The binder covers a largely hydrophobic patch on a helix-turn-helix domain protein, formed by several helices and bordered by more polar loops.

Target sequence: MRKASENIRAILAENIRNFRHKKNFSQEELAEKCGLHRTYIGSVERGERNVTLSTLEVLASTLGVSVPELLSKDARP

Starting design, a 74-residue minibinder: SAARARRRNRRIWRRLARLVDKYFGVKGARRAAAAGMSEAEIRAAITRDFLKIVRRMRQENPGDDDADDDADDD

The predicted pose of the binder on its target:
């Protein structure tokens, strides 16, 4: 794997997981709300996918945050 | 096409990766601290840079984003 940055994948995975937990959503519930498959959400939370910008926007909207917030490290709970 | 969509997505990801590294990589974090940036100022800068990426992406592909649909799993 010669991916450009593991940092962005790790930050995104952690933030999606954290914001999903704050909403009390399972991965399946988040996927359903986004129109995505549960396994896709799982892959994102494991840092295994380069999501599209459109998917980032849907995830952020569903989680009640902005895309820059999903990309920010150490957003305080 | 799917190939075009994946090439565009890789370009977007590289730009986003550079943005994240600019503020949250080791050198970026030290630069922000040396400049005295607050968390709010860093967030505003990230938001501004993100919007520049979105605008540039749309200029490179005028019209609708034909690759914005996601592909889920290939």

All structures and binding effects described here are computed, and however plausible, none has been measured. Each round makes one or more swaps in the binder and is compared with the reference, the best design so far. Swaps carry forward only when the variant becomes the reference.

Round 1. Binder T47, in helix 3, rests against target P68. Is T47->I worth synthesizing for tighter binding?

Result: No, predicted binding is far worse. The variant cannot be placed reliably on the target, so no contacts explain the loss. The larger side chain may not fit.

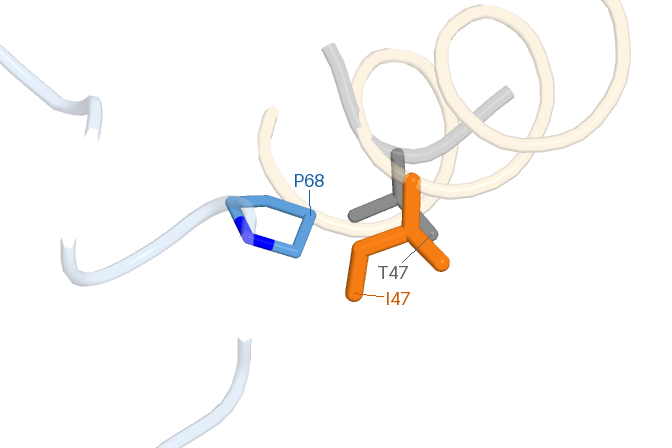
T47->I beside target P68, with the old side chain gray, the new one orange and target residues blue. In every panel, a dashed line is a polar contact in that particular model; the description keeps to bonds found in a majority of the models.

Round 2. Binder R56, in helix 3, has no lasting contact with the target. Does R56->K improve recognition?

Result: No, predicted recognition is essentially unaffected. Lysine keeps the charge and likewise finds no partner.

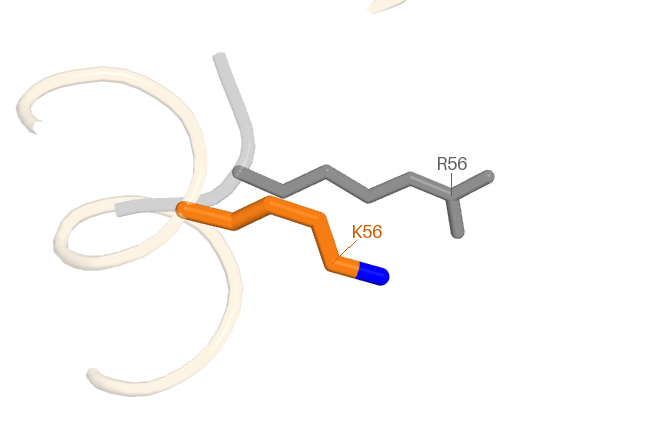
R56->K, with no target residue near enough to draw.

Round 3. Binder M57, in helix 3, lies against target L53. Is the effect of M57->H on affinity enhancing, neutral or detrimental?

Result: Enhancing, by prediction, and this variant becomes the reference. H57 only grazes target L53, but binder I12 and V54 now meet that leucine. The benefit may come from these hydrophobic neighbors settling around it.

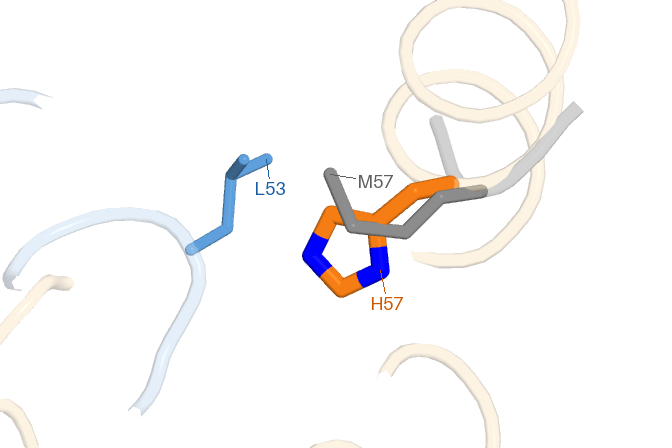
M57->H beside target L53.

Round 4. Binder F24, in helix 1, contacts target I11, S72 and K73. Is the F24->R variant going to bind worse?

Result: Yes, it is predicted to bind worse. R24 only brushes target S72, binder V20 leaves target L71, and binder D21 loses its hydrogen bond to target N7. Gains elsewhere do not compensate: binder N9 bonds to the backbone of target N50 and V51, and binder W13 reaches target L12. A flexible, charged side chain probably cannot replace the ring's flat packing surface.

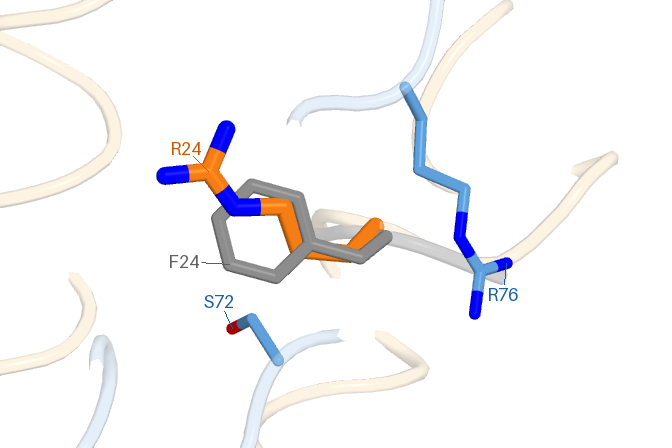
F24->R with target S72 and R76, the old binder overlaid on the new pose.

Round 5. With H57 beside it, binder R56 has no stable target partner. Would you expect R56->K to help engagement in this setting?

Result: No, modelled engagement seems unaffected. K56 also stays out of the interface, which likely explains the tolerance.

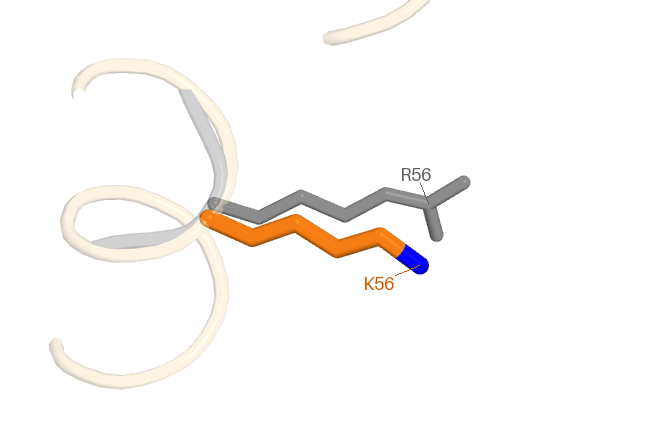
R56->K, with no target residue in drawing range.

Round 6. Binder I46, in helix 3, sits against target P68. Is I46->Y worth making for tighter binding?

Result: Yes, predicted binding improves, making this the reference. Y46 packs against target P68 and S72 and hydrogen-bonds to the P68 backbone. Binder N9 gains a bond to the backbone of target N50, and binder W13 reaches target L56 and L71, while binder I12, D21 and F24 lose target L53, N7 and I11, respectively. Tyrosine probably suits this edge of the patch because it pairs a broad ring with a hydroxyl that can bond to exposed backbone.

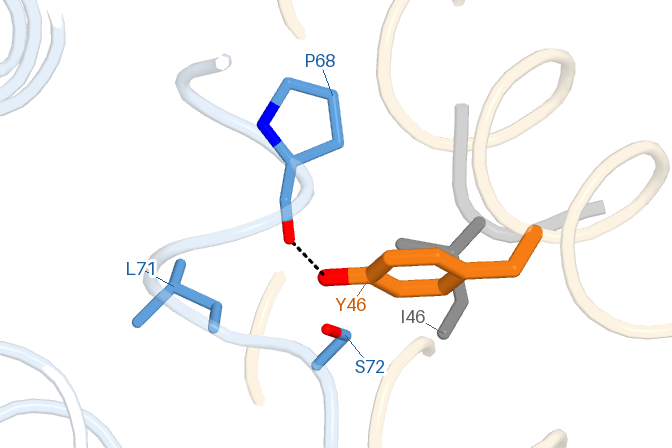
I46->Y among target P68, L71 and S72.

Round 7. Binder R43, in helix 3, hydrogen-bonds to target S72. Does R43->G confer better recognition?

Result: No, computed recognition is about the same. Glycine loses the contact, suggesting that this bond is worth little, as is common where water competes.

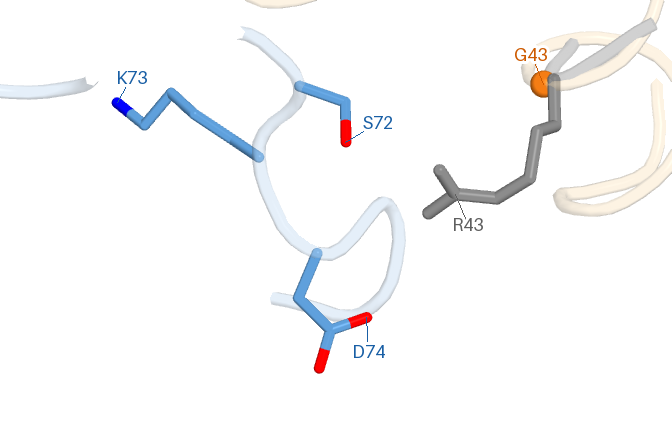
R43->G near target S72, K73 and D74.

Round 8. Binder F24 now leans on target S72 and K73. How would you classify F24->Y: enhancing, neutral or detrimental?

Result: Neutral for predicted affinity. Y24 keeps the same partners, consistent with the aromatic ring doing the work and the hydroxyl adding little.

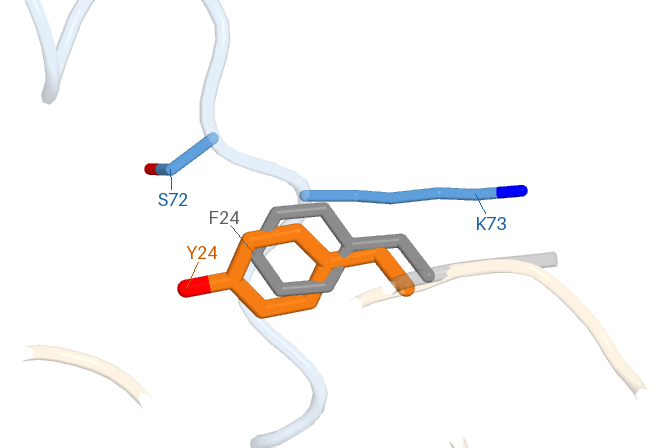
F24->Y beside target S72 and K73.

Round 9. Binder A71, in the acidic tail, grazes target R49. Will the A71->H variant bind worse?

Result: No, about equally in the prediction. H71 holds no lasting contact, and there was probably little to lose.

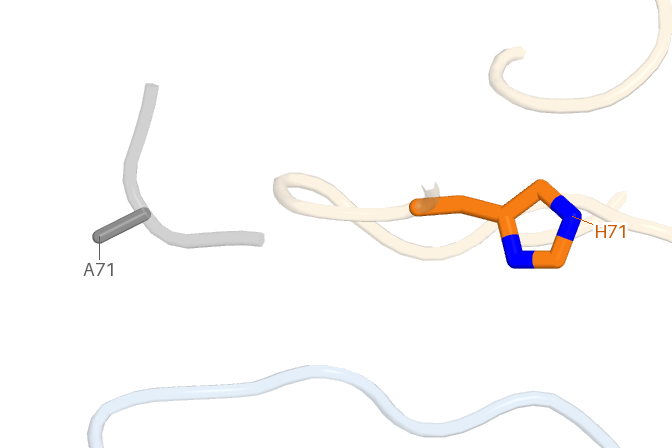
A71->H, the old binder overlaid on the new pose, with no target residue close enough to show.

Round 10. Binder R58, in helix 3, lies along target L53 and forms a salt bridge with target E57. Should R58->D help the binder engage?

Result: No, predicted engagement hardly changes. The short, acidic D58 loses these contacts, so they appear dispensable despite their favorable chemistry.

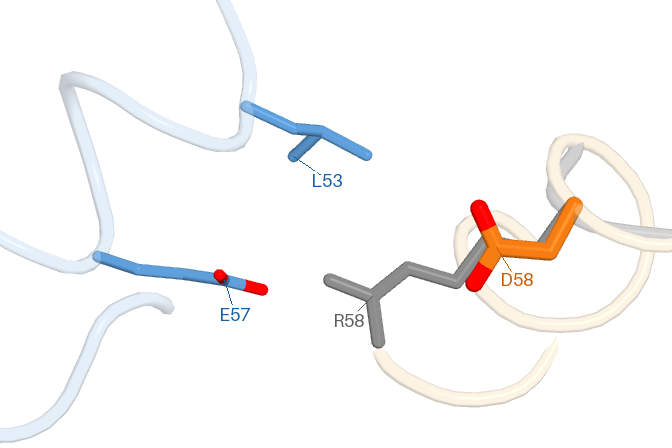
R58->D with target L53 and E57.

Round 11. Binder A71 makes only glancing contact with target R49. Does A71->D merit synthesis for tighter binding?

Result: Probably not, as modelled binding looks unchanged. Aspartate could pair with arginine, but D71 finds no stable partner, perhaps because the tail is mobile.

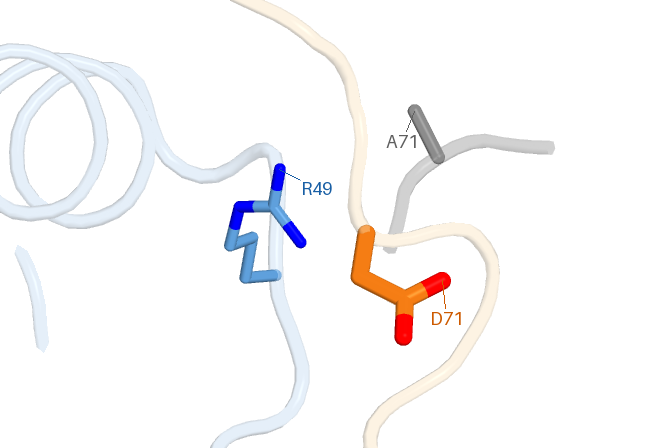
A71->D near target R49, the old binder overlaid on the new pose.

Round 12. Binder N9, in helix 1, hydrogen-bonds to the backbone of target N50 and V51 and touches target T52. Binder F24 meets target S72 and K73, and D70 in the binder's tail brushes target R49. Does N9->D/F24->D/D70->R improve recognition?

Result: No, predicted recognition is far worse, and the binder shifts. D9 and R70 hold no contacts, although D24 packs against target K73 and forms a salt bridge with it. Binder D66 leaves target T52, and at target Y40 a hydrogen bond from binder D68 gives way to packing by binder D69. Losing the amide donor and the ring could both hurt, but the swaps cannot be judged separately.

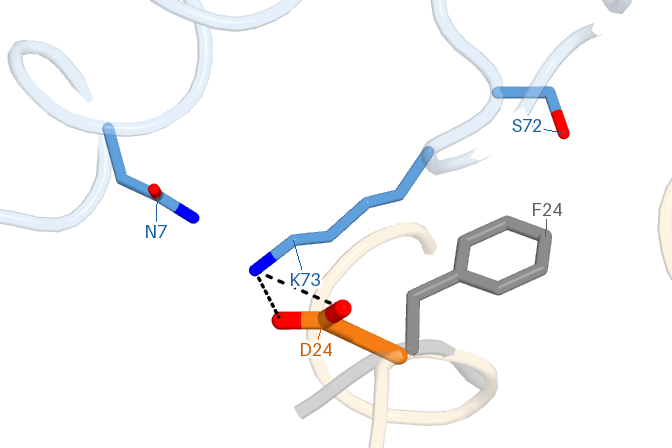
F24->D with target N7, S72 and K73.

Round 13. Binder E41, in helix 3, makes no persistent target contact. Is E41->D enhancing, neutral or detrimental?

Result: Neutral for computed affinity. D41 keeps the charge and stays off the target. Binder R43 gains a hydrogen bond to the backbone of target K73, with no evident benefit.

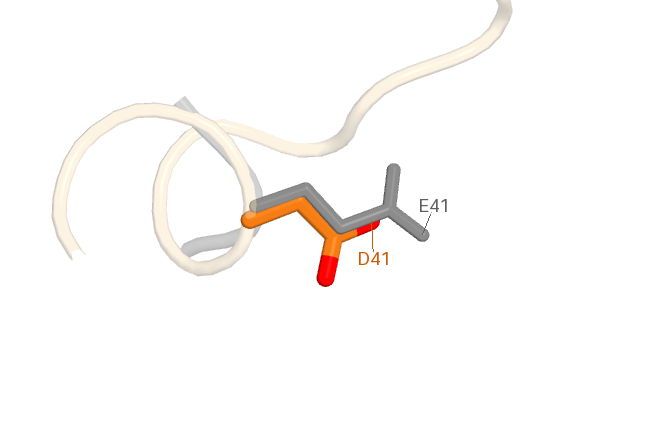
E41->D, with no target residue close enough to draw.

Round 14. Binder A17, in helix 1, nestles against target A4 and I8. Is the A17->K variant going to bind worse?

Result: No, it is expected to bind about equally. K17 keeps those partners, and binder I12 regains target L53. Lysine's hydrocarbon stem probably stands in for the alanine methyl.

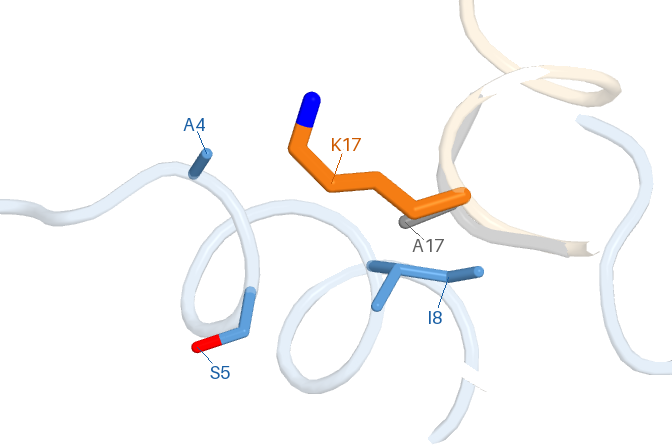
A17->K beside target A4, S5 and I8.

Round 15. Binder A29, in helix 2, has no regular target partner. In binder helix 3, F50 contacts target V67, P68 and L71, while L51 skims target P68. Would you expect A29->K/F50->A/L51->W to help engagement?

Result: Yes, it is predicted to help, and this variant becomes the reference. K29 hydrogen-bonds to the backbone of target D74, and A50 and W51 both rest on target P68. Binder I12 picks up target L53, and binder F24 and I42 reach target A75. Moving bulk from position 50 to 51 may improve the fit around the proline, though no single swap can be credited.

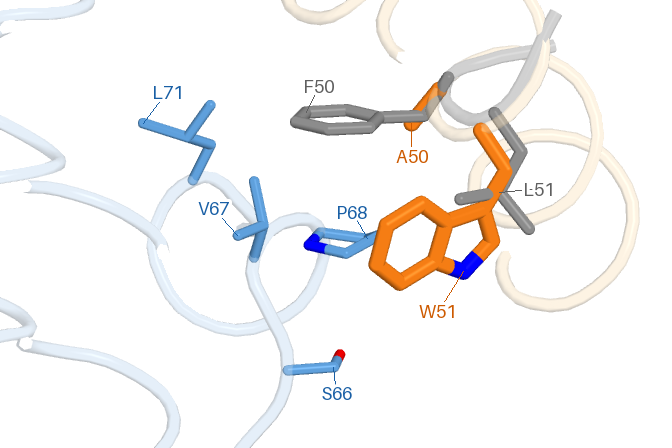
F50->A/L51->W with target S66, V67, P68 and L71.

Round 16. Binder V20, in helix 1, presses on target I8. Is V20->T worth synthesizing for tighter binding?

Result: No, modelled binding is worse. T20 only skims target I8, I11 and L71. Binder Y46 moves its hydrogen bond from the backbone of target P68 to that of L71, also packing there, and binder H57 loses target L53. Threonine resembles valine in shape, so the likely cost is a hydroxyl in hydrophobic surroundings.

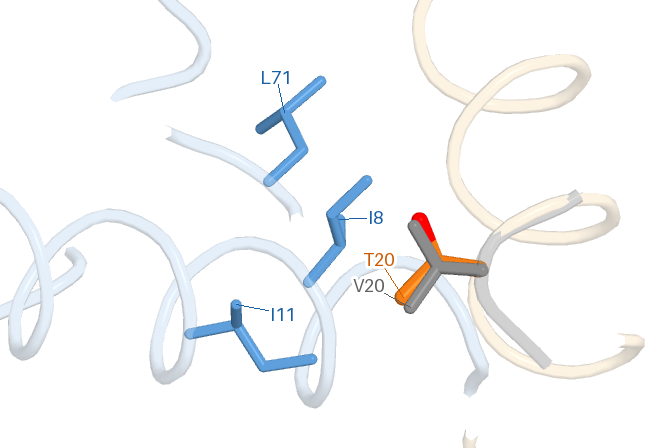
V20->T among target I8, I11 and L71.

Round 17. Binder A71 now lies against target R9 and E48, with a backbone-to-backbone hydrogen bond to the latter. Does A71->M improve recognition?

Result: No, predicted recognition stays much the same. M71 loses these contacts, and binder D64 loses its hydrogen bond to target S54, suggesting that the tail's placement matters little.

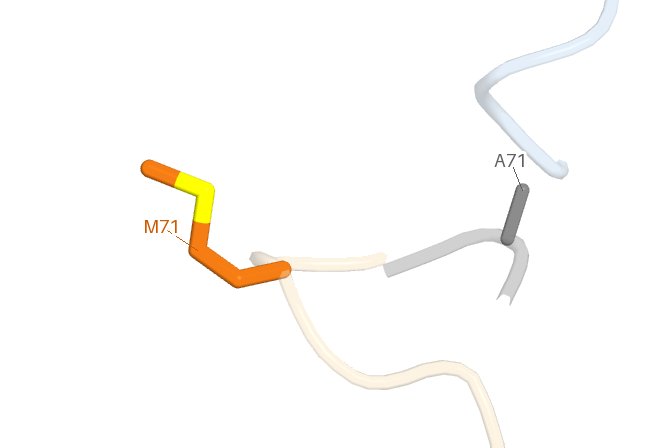
A71->M, the old binder overlaid on the new pose, with no target residue in drawing range.

Round 18. D68, in the binder's tail, hydrogen-bonds to target Y40, forms a salt bridge with target R49 and touches target V51. Is D68->P enhancing, neutral or detrimental?

Result: Neutral for predicted affinity. The proline keeps none of these contacts, and the bond from binder D64 to target S54 also disappears. The contacts do not explain this tolerance, though they may be fleeting in a flexible tail.

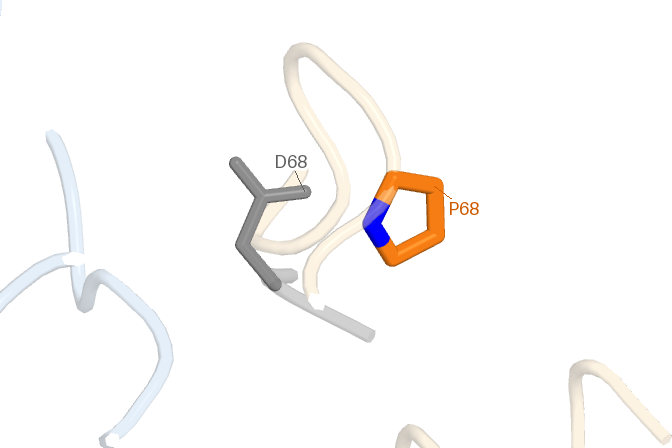
D68->P, the old binder overlaid on the new pose, with no target residue near enough to show.

The best design overall is the reference from round 15, which carries A29->K/I46->Y/F50->A/L51->W/M57->H and is predicted to bind far better than the start.

Final sequence: SAARARRRNRRIWRRLARLVDKYFGVKGKRRAAAAGMSEAEIRAAYTRDAWKIVRRHRQENPGDDDADDDADDD

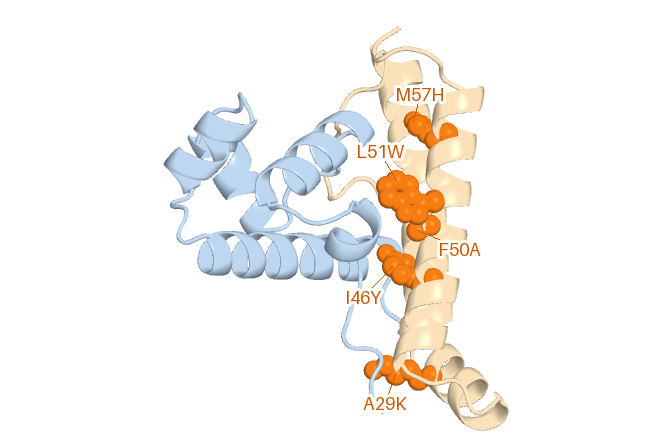
The whole final complex, with the target pale blue, the binder pale orange and side chains that differ from the start as orange spheres.

The predictions favor a binder that covers target I8, L53, P68 and L71 with hydrophobic side chains and hydrogen-bonds to nearby backbone. In binder helix 1, they favor nonpolar V20 and an aromatic ring, F or Y, at position 24. Binder W13 spreads across the patch and N9 bonds to the backbone of target N50 and V51, although neither is tested alone.

In binder helix 3, they favor Y46 and the small T47 at target P68, and H57 near target L53. Binder K29, A50 and W51 are favored as a set. Single swaps at binder positions 17, 41, 43, 56, 58, 68 and 71 make little predicted difference, even when a salt bridge is lost. The binder changes to avoid are isoleucine at 47, polar threonine at 20, arginine at 24 and the combination N9->D/F24->D/D70->R.